How can an antibody grip a surface where greasy side chains lie among charged ones? The site on this phosphoribosyl-AMP cyclohydrolase, from Candidatus Altiarchaeales archaeon HGW-Altiarchaeales-1, mixes isoleucines and tyrosines with acids and lysines across helices, strands and loops. All structures and binding effects here are computed, not measured.

Target: MLKKRKIDNFDLYTVIAQDYKTNEILMVAYANDEAIIKTYETGKVYYFSTSRKQLWLKGETSGHFQYVKEIYIDCDGDVILYKIEQIGAACHTGNRSCFFRKIE

Starting antibody Fv: VH: EVQLQQSGPELVKPGASVKMSCKASGYNPTKDLLHWNKQSHGKSLEWIGYILMVFEIIGYNHKFKGKATLTVDKSSSTAYMDVRTLTSEDSAVYYCGRRTKRGEYYWGQGTTLTVSS VL: DVLMTQTPLSLPVSLGDQASISCRSSQTLSDNNGDNFLEWYLQKPGQSPKLLIYKTSERFSGVPDRFSGSGSGTDFTLKISRVEAEDLGVYYCFQRFGEPPTFGGGTKLEIK

Here is the predicted structure of the unmutated complex.
């Protein structure tokens, strides 16, 4: 069973996007029901932006779309994993992955 | 290939409710988005709503909120539609269908509902 | 709701004729990426509808190449280059870009 958490007063799913070829973890974002349905209908990943309080088609401005290849949920249903084809950079910073800042 | 099997025809009295089913079978039968449509005799179709069974996500056409209720039994890969407070205007064939992520759409065989006063 | 208007309501043809069916939407059906969610369905007598065309012009698997879809914005067309007996029935256009998704009123393709 898929679970939502309250994020900024919205009930949202947590989504991890992973490169379907390299298995690189690209980003973590949030989705509401509409974002999940739009992703299913189009094959392009939609998220929900808590800062803009609206649906977000990943890549709509940059052209850096994410095309869904596989979908998983974790063992407790806390997180959705999208295995995706990432066009260009996943991160708004221009990096392929949002996880580019190494601490260790 | 996922196949859809809908429940049989229903003859019911006005004011009652009816619950019809759409069973998905085959490889990974809960993976697609299911839709419900209504077709009154000799008329076009109206979209009722969707179920994404794997996540139990449900949405409705505003015209059918309060009239139709969609539910899912994920363990049996079966979607249900309950239509309440029946009138003769609810007499129709009701179709379930599955939408793949590539955009393909496959229809069930339909369930005929006759509301007879 | 997006109103879908089909013309003609009835289209009598002889076998072998070209047929053309029009669908007009009350709102533009394009997203910023140029994708359209306009579809065509055929319902033969006594059967469930079946998908013919999706994304305005893409034929569904098993649909003969005599069927073609075209259009953009608010105006869409389904053409059948050479009508065969199995093509007879009611054709519906359908949009799933606006919420809720809506069907046209249907066009009956029938023998003269």
């Amino acid at each position: 069973m898929l679970k939502k958490r309250k994020i900024d007063n919205f009930d949202l799913y947590t989504v991890i996007a992973q490169d379907y070829k390299t298995n690189e973890i690209l980003m973590v974002a949030y989705a509401n029901d509409e974002a999940i349905i739009k992703t299913y209908e189009t094959g392009k990943v939609y998220y929900f932006s808590t800062s803009r309080k609206q649906l977000w088609l990943k890549g709509e401005t940059s052209g850096h779309f994410q095309y869904v290849k596989e979908i998983y949920i974790d063992c407790d249903g806390d997180v959705i994993l999208y295995k995706i084809e990432q066009i260009g950079a996943a991160c708004h910073t221009g990096n392929r992955s949002c996880f580019f800042r190494k601490i260790e | 290939e996922v196949q859809l099997q809908q429940s049989g025809p229903e003859l019911v009295k006005p004011g009652a409710s009816v619950k019809m089913s759409c069973k998905a079978s085959g490889y990974n039968p809960t993976k697609d988005l299911l839709h419900w449509n209504k077709q009154s005799h000799g008329k076009s179709l109206e979209w009722i709503g969707y179920i994404l069974m794997v996540f139990e996500i449900i949405g409705y056409n505003h015209k059918f909120k309060g009239k139709a209720t969609l539910t899912v039994d994920k363990s049996s890969s079966t979607a249900y539609m309950d239509v309440r407070t029946l009138t003769s205007e609810d007499s129709a064939v009701y179709y379930c269908g599955r939408r793949t992520k590539r955009g393909e759409y496959y229809w069930g065989q339909g369930t005929t509902l006759t509301v007879s006063s | 709701d997006v109103l879908m208007t089909q013309t003609p309501l009835s289209l009598p043809v002889s076998l072998g004729d070209q047929a053309s069916i029009s669908c007009r939407s009350s709102q533009t059906l394009s997203d910023n990426n140029g994708d359209n969610f306009l579809e065509w369905y055929l319902q033969k007598p006594g059967q469930s509808p079946k998908l013919l065309i999706y994304k305005t012009s893409e034929r569904f698997s098993g649909v003969p190449d005599r069927f073609s879809g075209s259009g953009s914005g608010t105006d869409f067309t389904l053409k059948i280059s050479r009508v065969e007996a199995e093509d007879l029935g009611v054709y519906y256009c359908f949009q799933r870009f606006g919420e809720p998704p809506t069907f046209g009123g249907g066009t009956k393709l029938e023998i003269k």

Numbering runs sequentially along each chain. Each candidate is built on and compared with the baseline, the best design so far.

Q: Is light-chain D31E predicted to strengthen or weaken binding?

A: Neither; predicted binding stays about the same. Neither acid holds a steady target contact from this CDR-L1 position, and the edit is dropped.

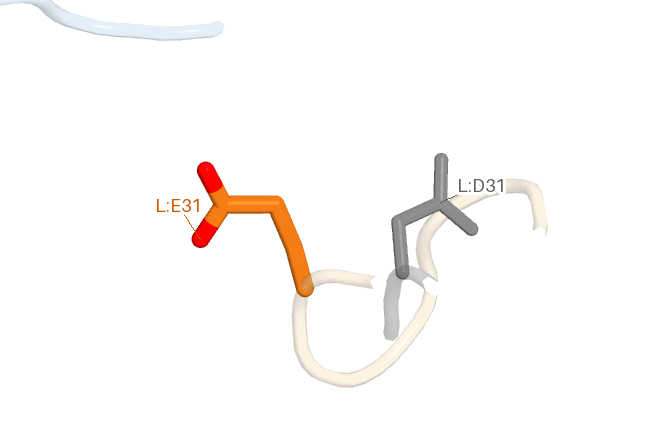
Light-chain D31E, with old side chains gray, new ones orange and target residues blue, though none is near enough to draw here. The close-ups each come from a single predicted structure, whose polar contacts are dashed; the text follows the consensus of the predictions, so the two can differ.

Q: Pick the word for predicted binding with heavy-chain I57R and light-chain F97E: stronger or weaker?

A: Much weaker. In CDR-H2, Ile57 rests against target Tyr13, Asp33, Ile36 and Ile37. Arginine hydrogen-bonds to Tyr13 and salt-bridges Asp33, but gives up the isoleucines and nears the like-charged target Lys4. Light-chain position 97, in CDR-L3, only grazes the target either way. Lost hydrophobic packing is a plausible cause.

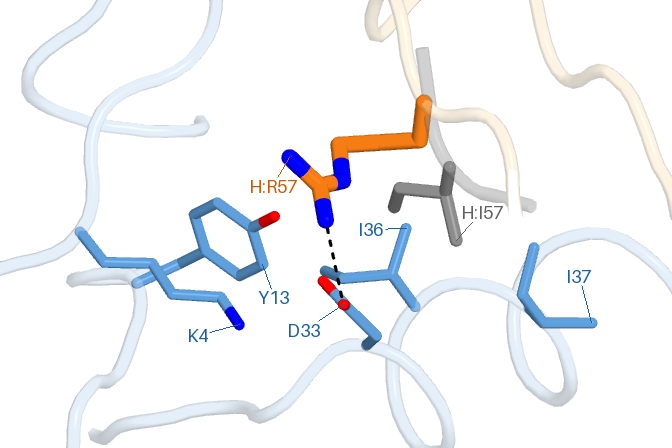
Heavy-chain I57R with target Lys4, Tyr13, Asp33, Ile36 and Ile37.

Q: Describe the predicted binding consequence of heavy-chain L33H.

A: Decline, and a steep one. Leu33, in CDR-H1, lies against the target's helical Ile37 and Glu41. Histidine yields no reliable pose, so its contacts cannot be read; a polar ring may suit this spot poorly.

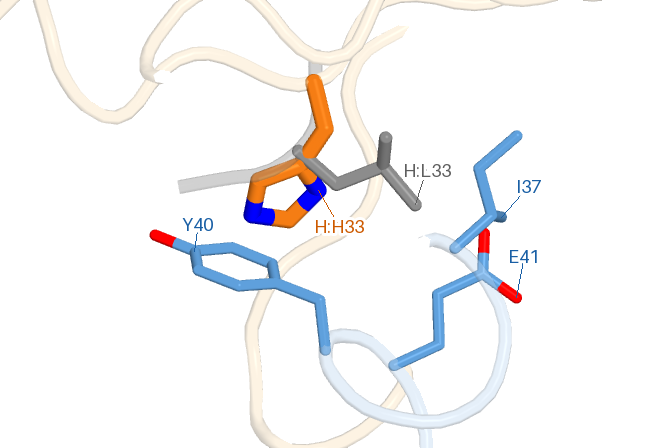
Heavy-chain L33H with target Ile37, Tyr40 and Glu41.

Q: Estimate whether heavy-chain L33I improves, impairs or maintains binding.

A: It is predicted to maintain it. Isoleucine, as large and greasy as leucine, keeps target Ile37 and Glu41 and adds Tyr40 without evident benefit. Leucine stays.

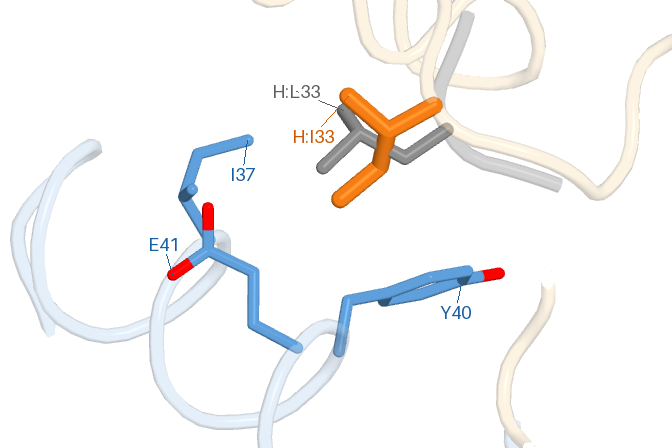
Heavy-chain L33I with target Ile37, Tyr40 and Glu41.

Q: Are heavy-chain F55I and K101R predicted to strengthen or weaken binding?

A: To weaken it. Phe55, in CDR-H2, spans target Leu2, Ile36, Ile71 and Ile73, while isoleucine reaches only Leu2 and Ile73. In CDR-H3, arginine settles against target Tyr40, which lysine merely brushes. The missing ring is the likelier culprit, though neither edit is isolated.

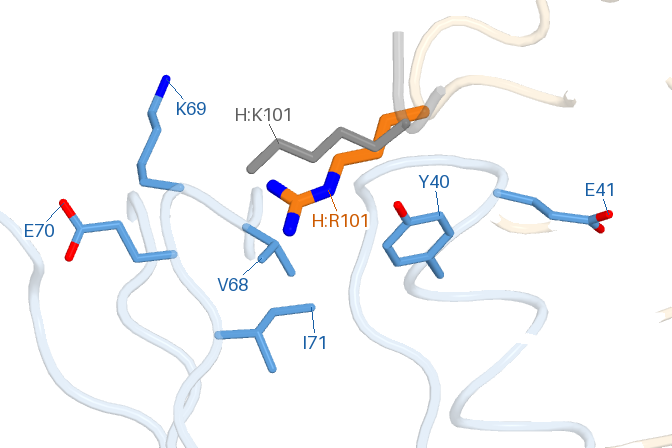
Heavy-chain K101R with target Tyr40, Glu41, Val68, Lys69, Glu70 and Ile71.

Q: With heavy-chain I57S and light-chain R96K, is predicted binding stronger or weaker?

A: Far weaker, with no dependable pose. Small, polar serine probably cannot replace isoleucine's hydrophobic packing. Light-chain Arg96 only skims target Glu41 in the baseline, but its replacement may also matter.

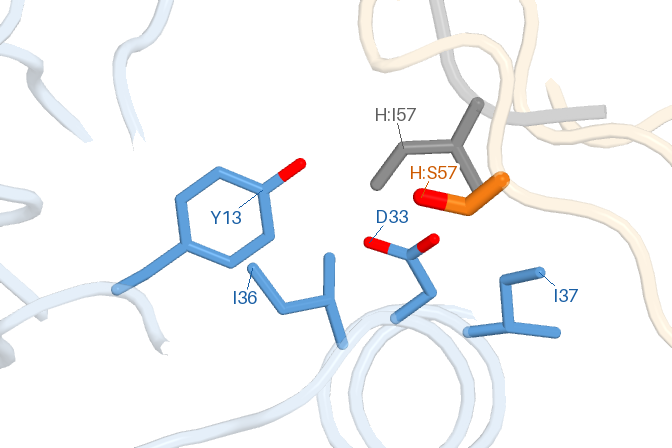
Heavy-chain I57S with target Tyr13, Asp33, Ile36 and Ile37.

Q: What is the predicted effect of heavy-chain Y50F with F55M?

A: Decline. In CDR-H2, Phe50 keeps tyrosine's contact with target Ile37 and adds Asp33, but flexible Met55 retains only Ile71 of the hydrophobic patch. The pose shifts, and heavy-chain Leu52 and Ile57 both leave Ile37. Either edit could contribute.

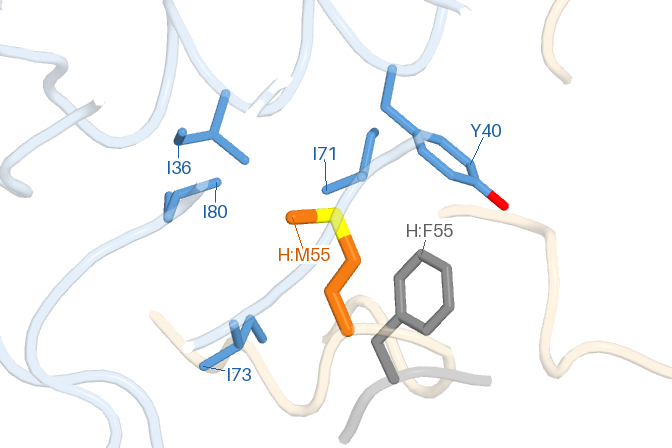
Heavy-chain F55M, the old binder overlaid on the new pose, with target Ile36, Tyr40, Ile71, Ile73 and Ile80.

Q: Are light-chain D31E and N33R expected to improve, impair or maintain binding?

A: They likely improve it. Glu31 now hydrogen-bonds to target Tyr46 and lies against it and Leu57. Arg33 keeps asparagine's contact with target Phe65, adds Gly63 and hydrogen-bonds to the Thr61 backbone. Since D31E alone is neutral, the long arginine seems to help, perhaps in cooperation with the glutamate. Both edits enter the baseline.

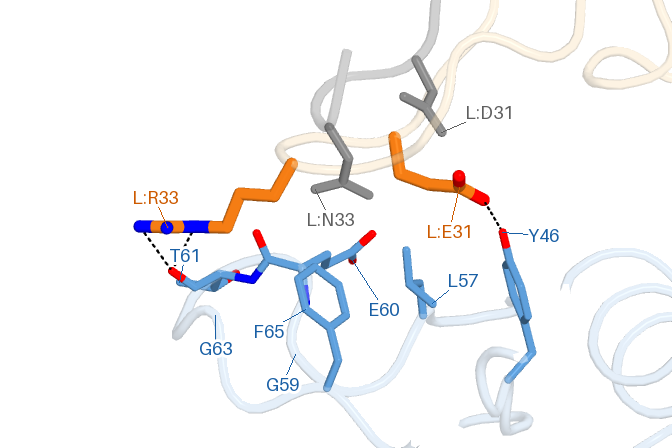
Light-chain D31E and N33R with target Tyr46, Leu57, Gly59, Glu60, Thr61, Gly63 and Phe65.

Q: Do heavy-chain I57R and light-chain F97D strengthen or weaken predicted binding?

A: They weaken it greatly. Arg57 again trades hydrophobic packing for a salt bridge to target Asp33, close to Lys4. Light-chain Asp97 preserves the backbone hydrogen bond to target Lys38, but light-chain Glu31 loses Tyr46 and Leu57. The salt bridge apparently cannot repay these losses.

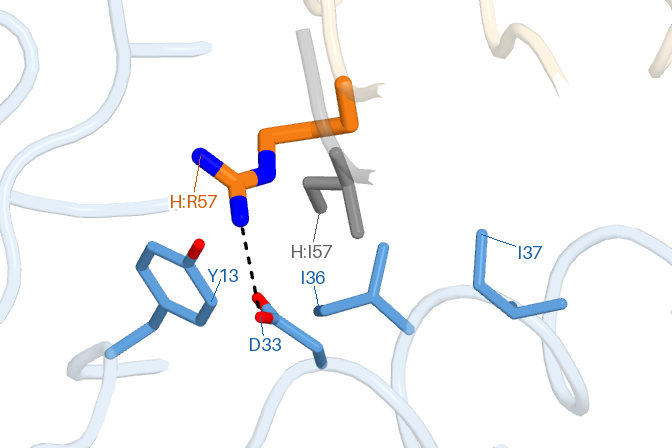
Heavy-chain I57R with target Tyr13, Asp33, Ile36 and Ile37.

Q: Choose the word for modelled binding with heavy-chain L33W: stronger or weaker?

A: Much weaker. Tryptophan keeps target Glu41 but exchanges Ile37 for Tyr40. The pose moves, and light-chain Glu31 leaves target Tyr46 and Leu57, suggesting that the ring is too bulky.

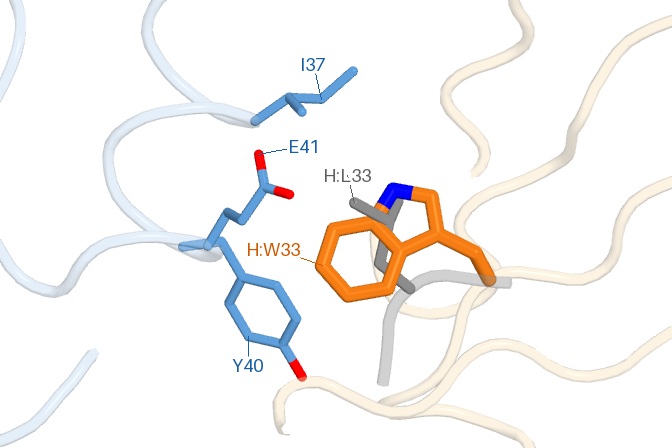
Heavy-chain L33W with target Ile37, Tyr40 and Glu41.

Q: Sum up the predicted effect of heavy-chain K31F and Y50F.

A: Decline, by a wide margin. Lys31, in CDR-H1, grazes target Tyr40, while its replacement finds no steady partner. Phe50 still meets target Ile37. These small contact changes do not explain the drop.

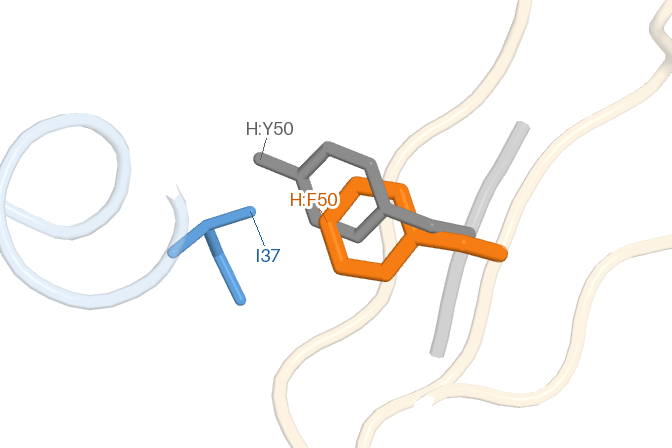
Heavy-chain Y50F with target Ile37.

Q: Estimate whether heavy-chain K101R with light-chain N32K improves, impairs or maintains binding.

A: The prediction is that it improves. Arg101 leans on target Tyr40, as lysine does in this baseline. Light-chain Lys32 gives up asparagine's hydrogen bond to the target Glu60 backbone and hardly touches that residue. Attraction to the acid might help, but the contacts do not account for the gain. The pair joins the baseline.

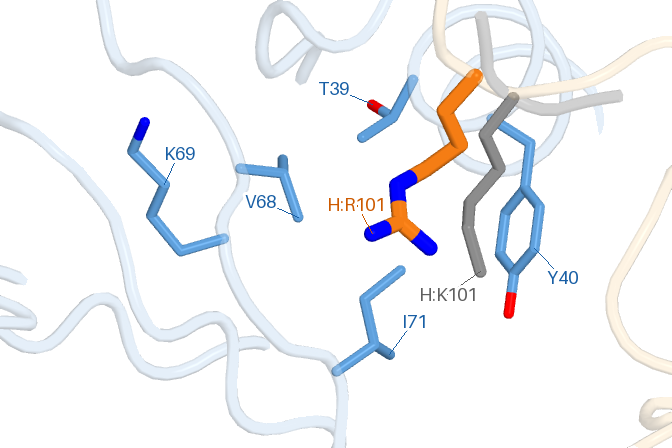
Heavy-chain K101R with target Thr39, Tyr40, Val68, Lys69 and Ile71.

Q: Is heavy-chain I57V predicted to strengthen or weaken binding?

A: To weaken it. Valine, one carbon smaller, keeps target Asp33 and Ile37 but loses Tyr13 and Ile36. This lone edit suggests that isoleucine's reach matters as well as its hydrophobicity.

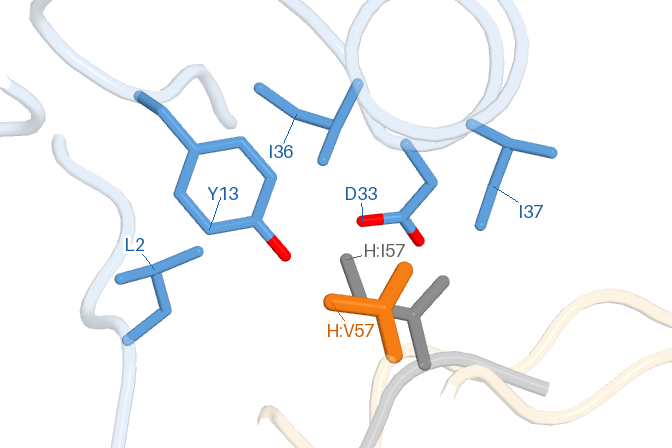
Heavy-chain I57V with target Leu2, Tyr13, Asp33, Ile36 and Ile37.

Q: Stronger or weaker: what is predicted for heavy-chain F55I with light-chain F97R?

A: Weaker. Ile55 only skims target Leu2, Ile36 and Ile73, and loses Tyr40 and Ile71. Light-chain Arg97 retains the backbone bond to target Lys38. Suspicion again falls on losing the broad ring at heavy-chain 55, without proof.

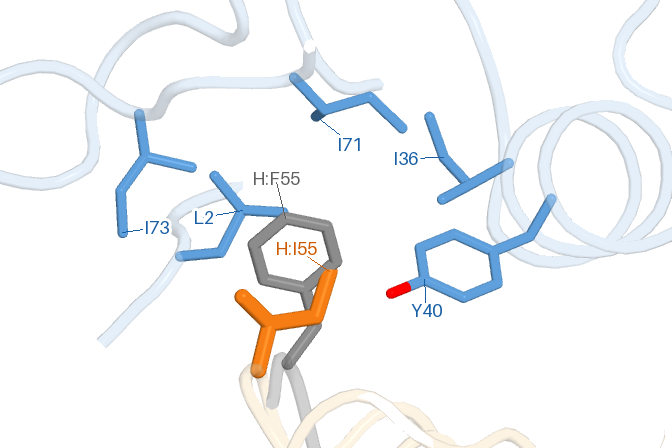
Heavy-chain F55I with target Leu2, Ile36, Tyr40, Ile71 and Ile73.

Q: Give a verdict on the predicted consequence of heavy-chain L33V.

A: Improvement. Valine keeps target Ile37 and Glu41. Elsewhere, heavy-chain Arg101 moves from target Tyr40 to Gly43, and light-chain Arg96 loses a hydrogen bond to the Glu41 backbone. The contacts offer no clear cause, though a smaller hydrophobic group may sit more easily against the helix. Valine enters the baseline.

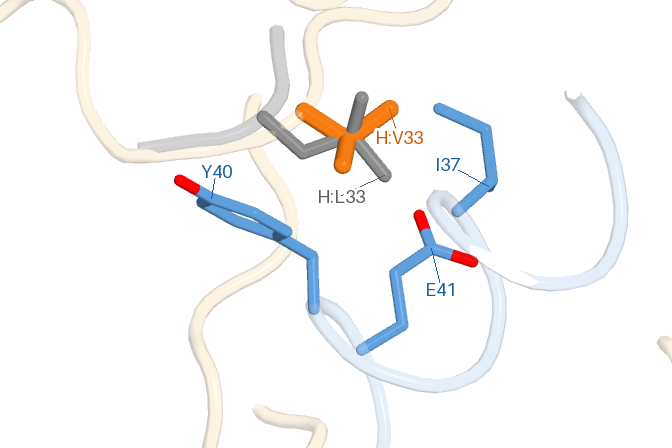
Heavy-chain L33V with target Ile37, Tyr40 and Glu41.

Q: Is light-chain E31Y expected to improve, impair or maintain binding?

A: It likely maintains it. Tyrosine keeps the packing against target Tyr46 and Leu57 and adds Lys38, but surrenders the Tyr46 hydrogen bond and the Glu60 contact. The trade appears even, and glutamate stays.

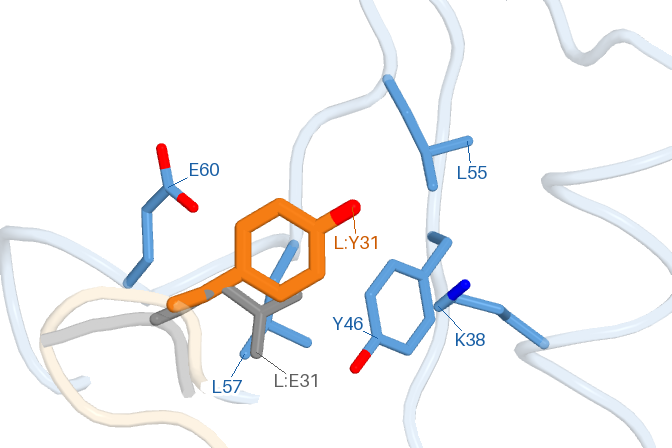
Light-chain E31Y with target Lys38, Tyr46, Leu55, Leu57 and Glu60.

Q: Are heavy-chain E56D and light-chain E31Y predicted to strengthen or weaken binding?

A: Neither; it stays about level. Tyrosine repeats its trade, while Asp56, in CDR-H2, rests on target Met1, which glutamate only brushes. That contact seems to add little, and the baseline stands.

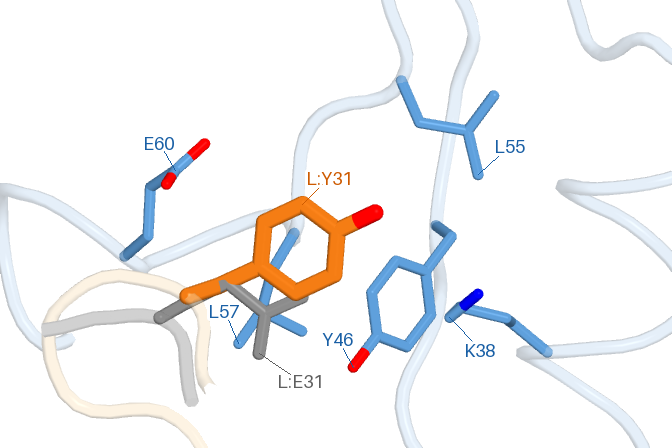
Light-chain E31Y with target Lys38, Tyr46, Leu55, Leu57 and Glu60.

The best design carries heavy-chain L33V and K101R with light-chain D31E, N32K and N33R. It is predicted to bind far better than the start, with a confidently modelled interface.

Final antibody: VH: EVQLQQSGPELVKPGASVKMSCKASGYNPTKDVLHWNKQSHGKSLEWIGYILMVFEIIGYNHKFKGKATLTVDKSSSTAYMDVRTLTSEDSAVYYCGRRTRRGEYYWGQGTTLTVSS VL: DVLMTQTPLSLPVSLGDQASISCRSSQTLSEKRGDNFLEWYLQKPGQSPKLLIYKTSERFSGVPDRFSGSGSGTDFTLKISRVEAEDLGVYYCFQRFGEPPTFGGGTKLEIK

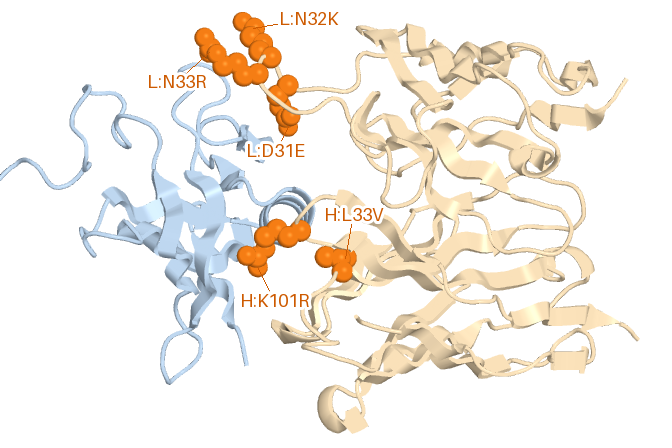
The final complex, target pale blue and binder pale orange, with changed side chains as orange spheres.

The predictions favor a closely fitted hydrophobic core around target Ile36, Ile37 and Tyr40. On the heavy chain, that means small, nonpolar Val33, isoleucine's full reach at 57 and a broad Phe55 extending to target Leu2 and Ile73, with Tyr50 and Leu52 against Ile37.

Around this core they favor polar partners. Heavy-chain His35 and light-chain Arg96 engage target Glu41, heavy-chain Arg101 bonds backbone to backbone with Gly43, and light-chain Asp35 pairs with Lys44. The light chain also does well with a long Arg33 reaching the target Thr61 backbone, and with glutamate or tyrosine at 31 beside target Tyr46 and Leu57.

They disfavor histidine or tryptophan at heavy-chain 33 and valine at 57. On the evidence of paired edits, they also disfavor removing the ring at heavy-chain 55 or placing a polar or charged group at 57, even one that gains a salt bridge.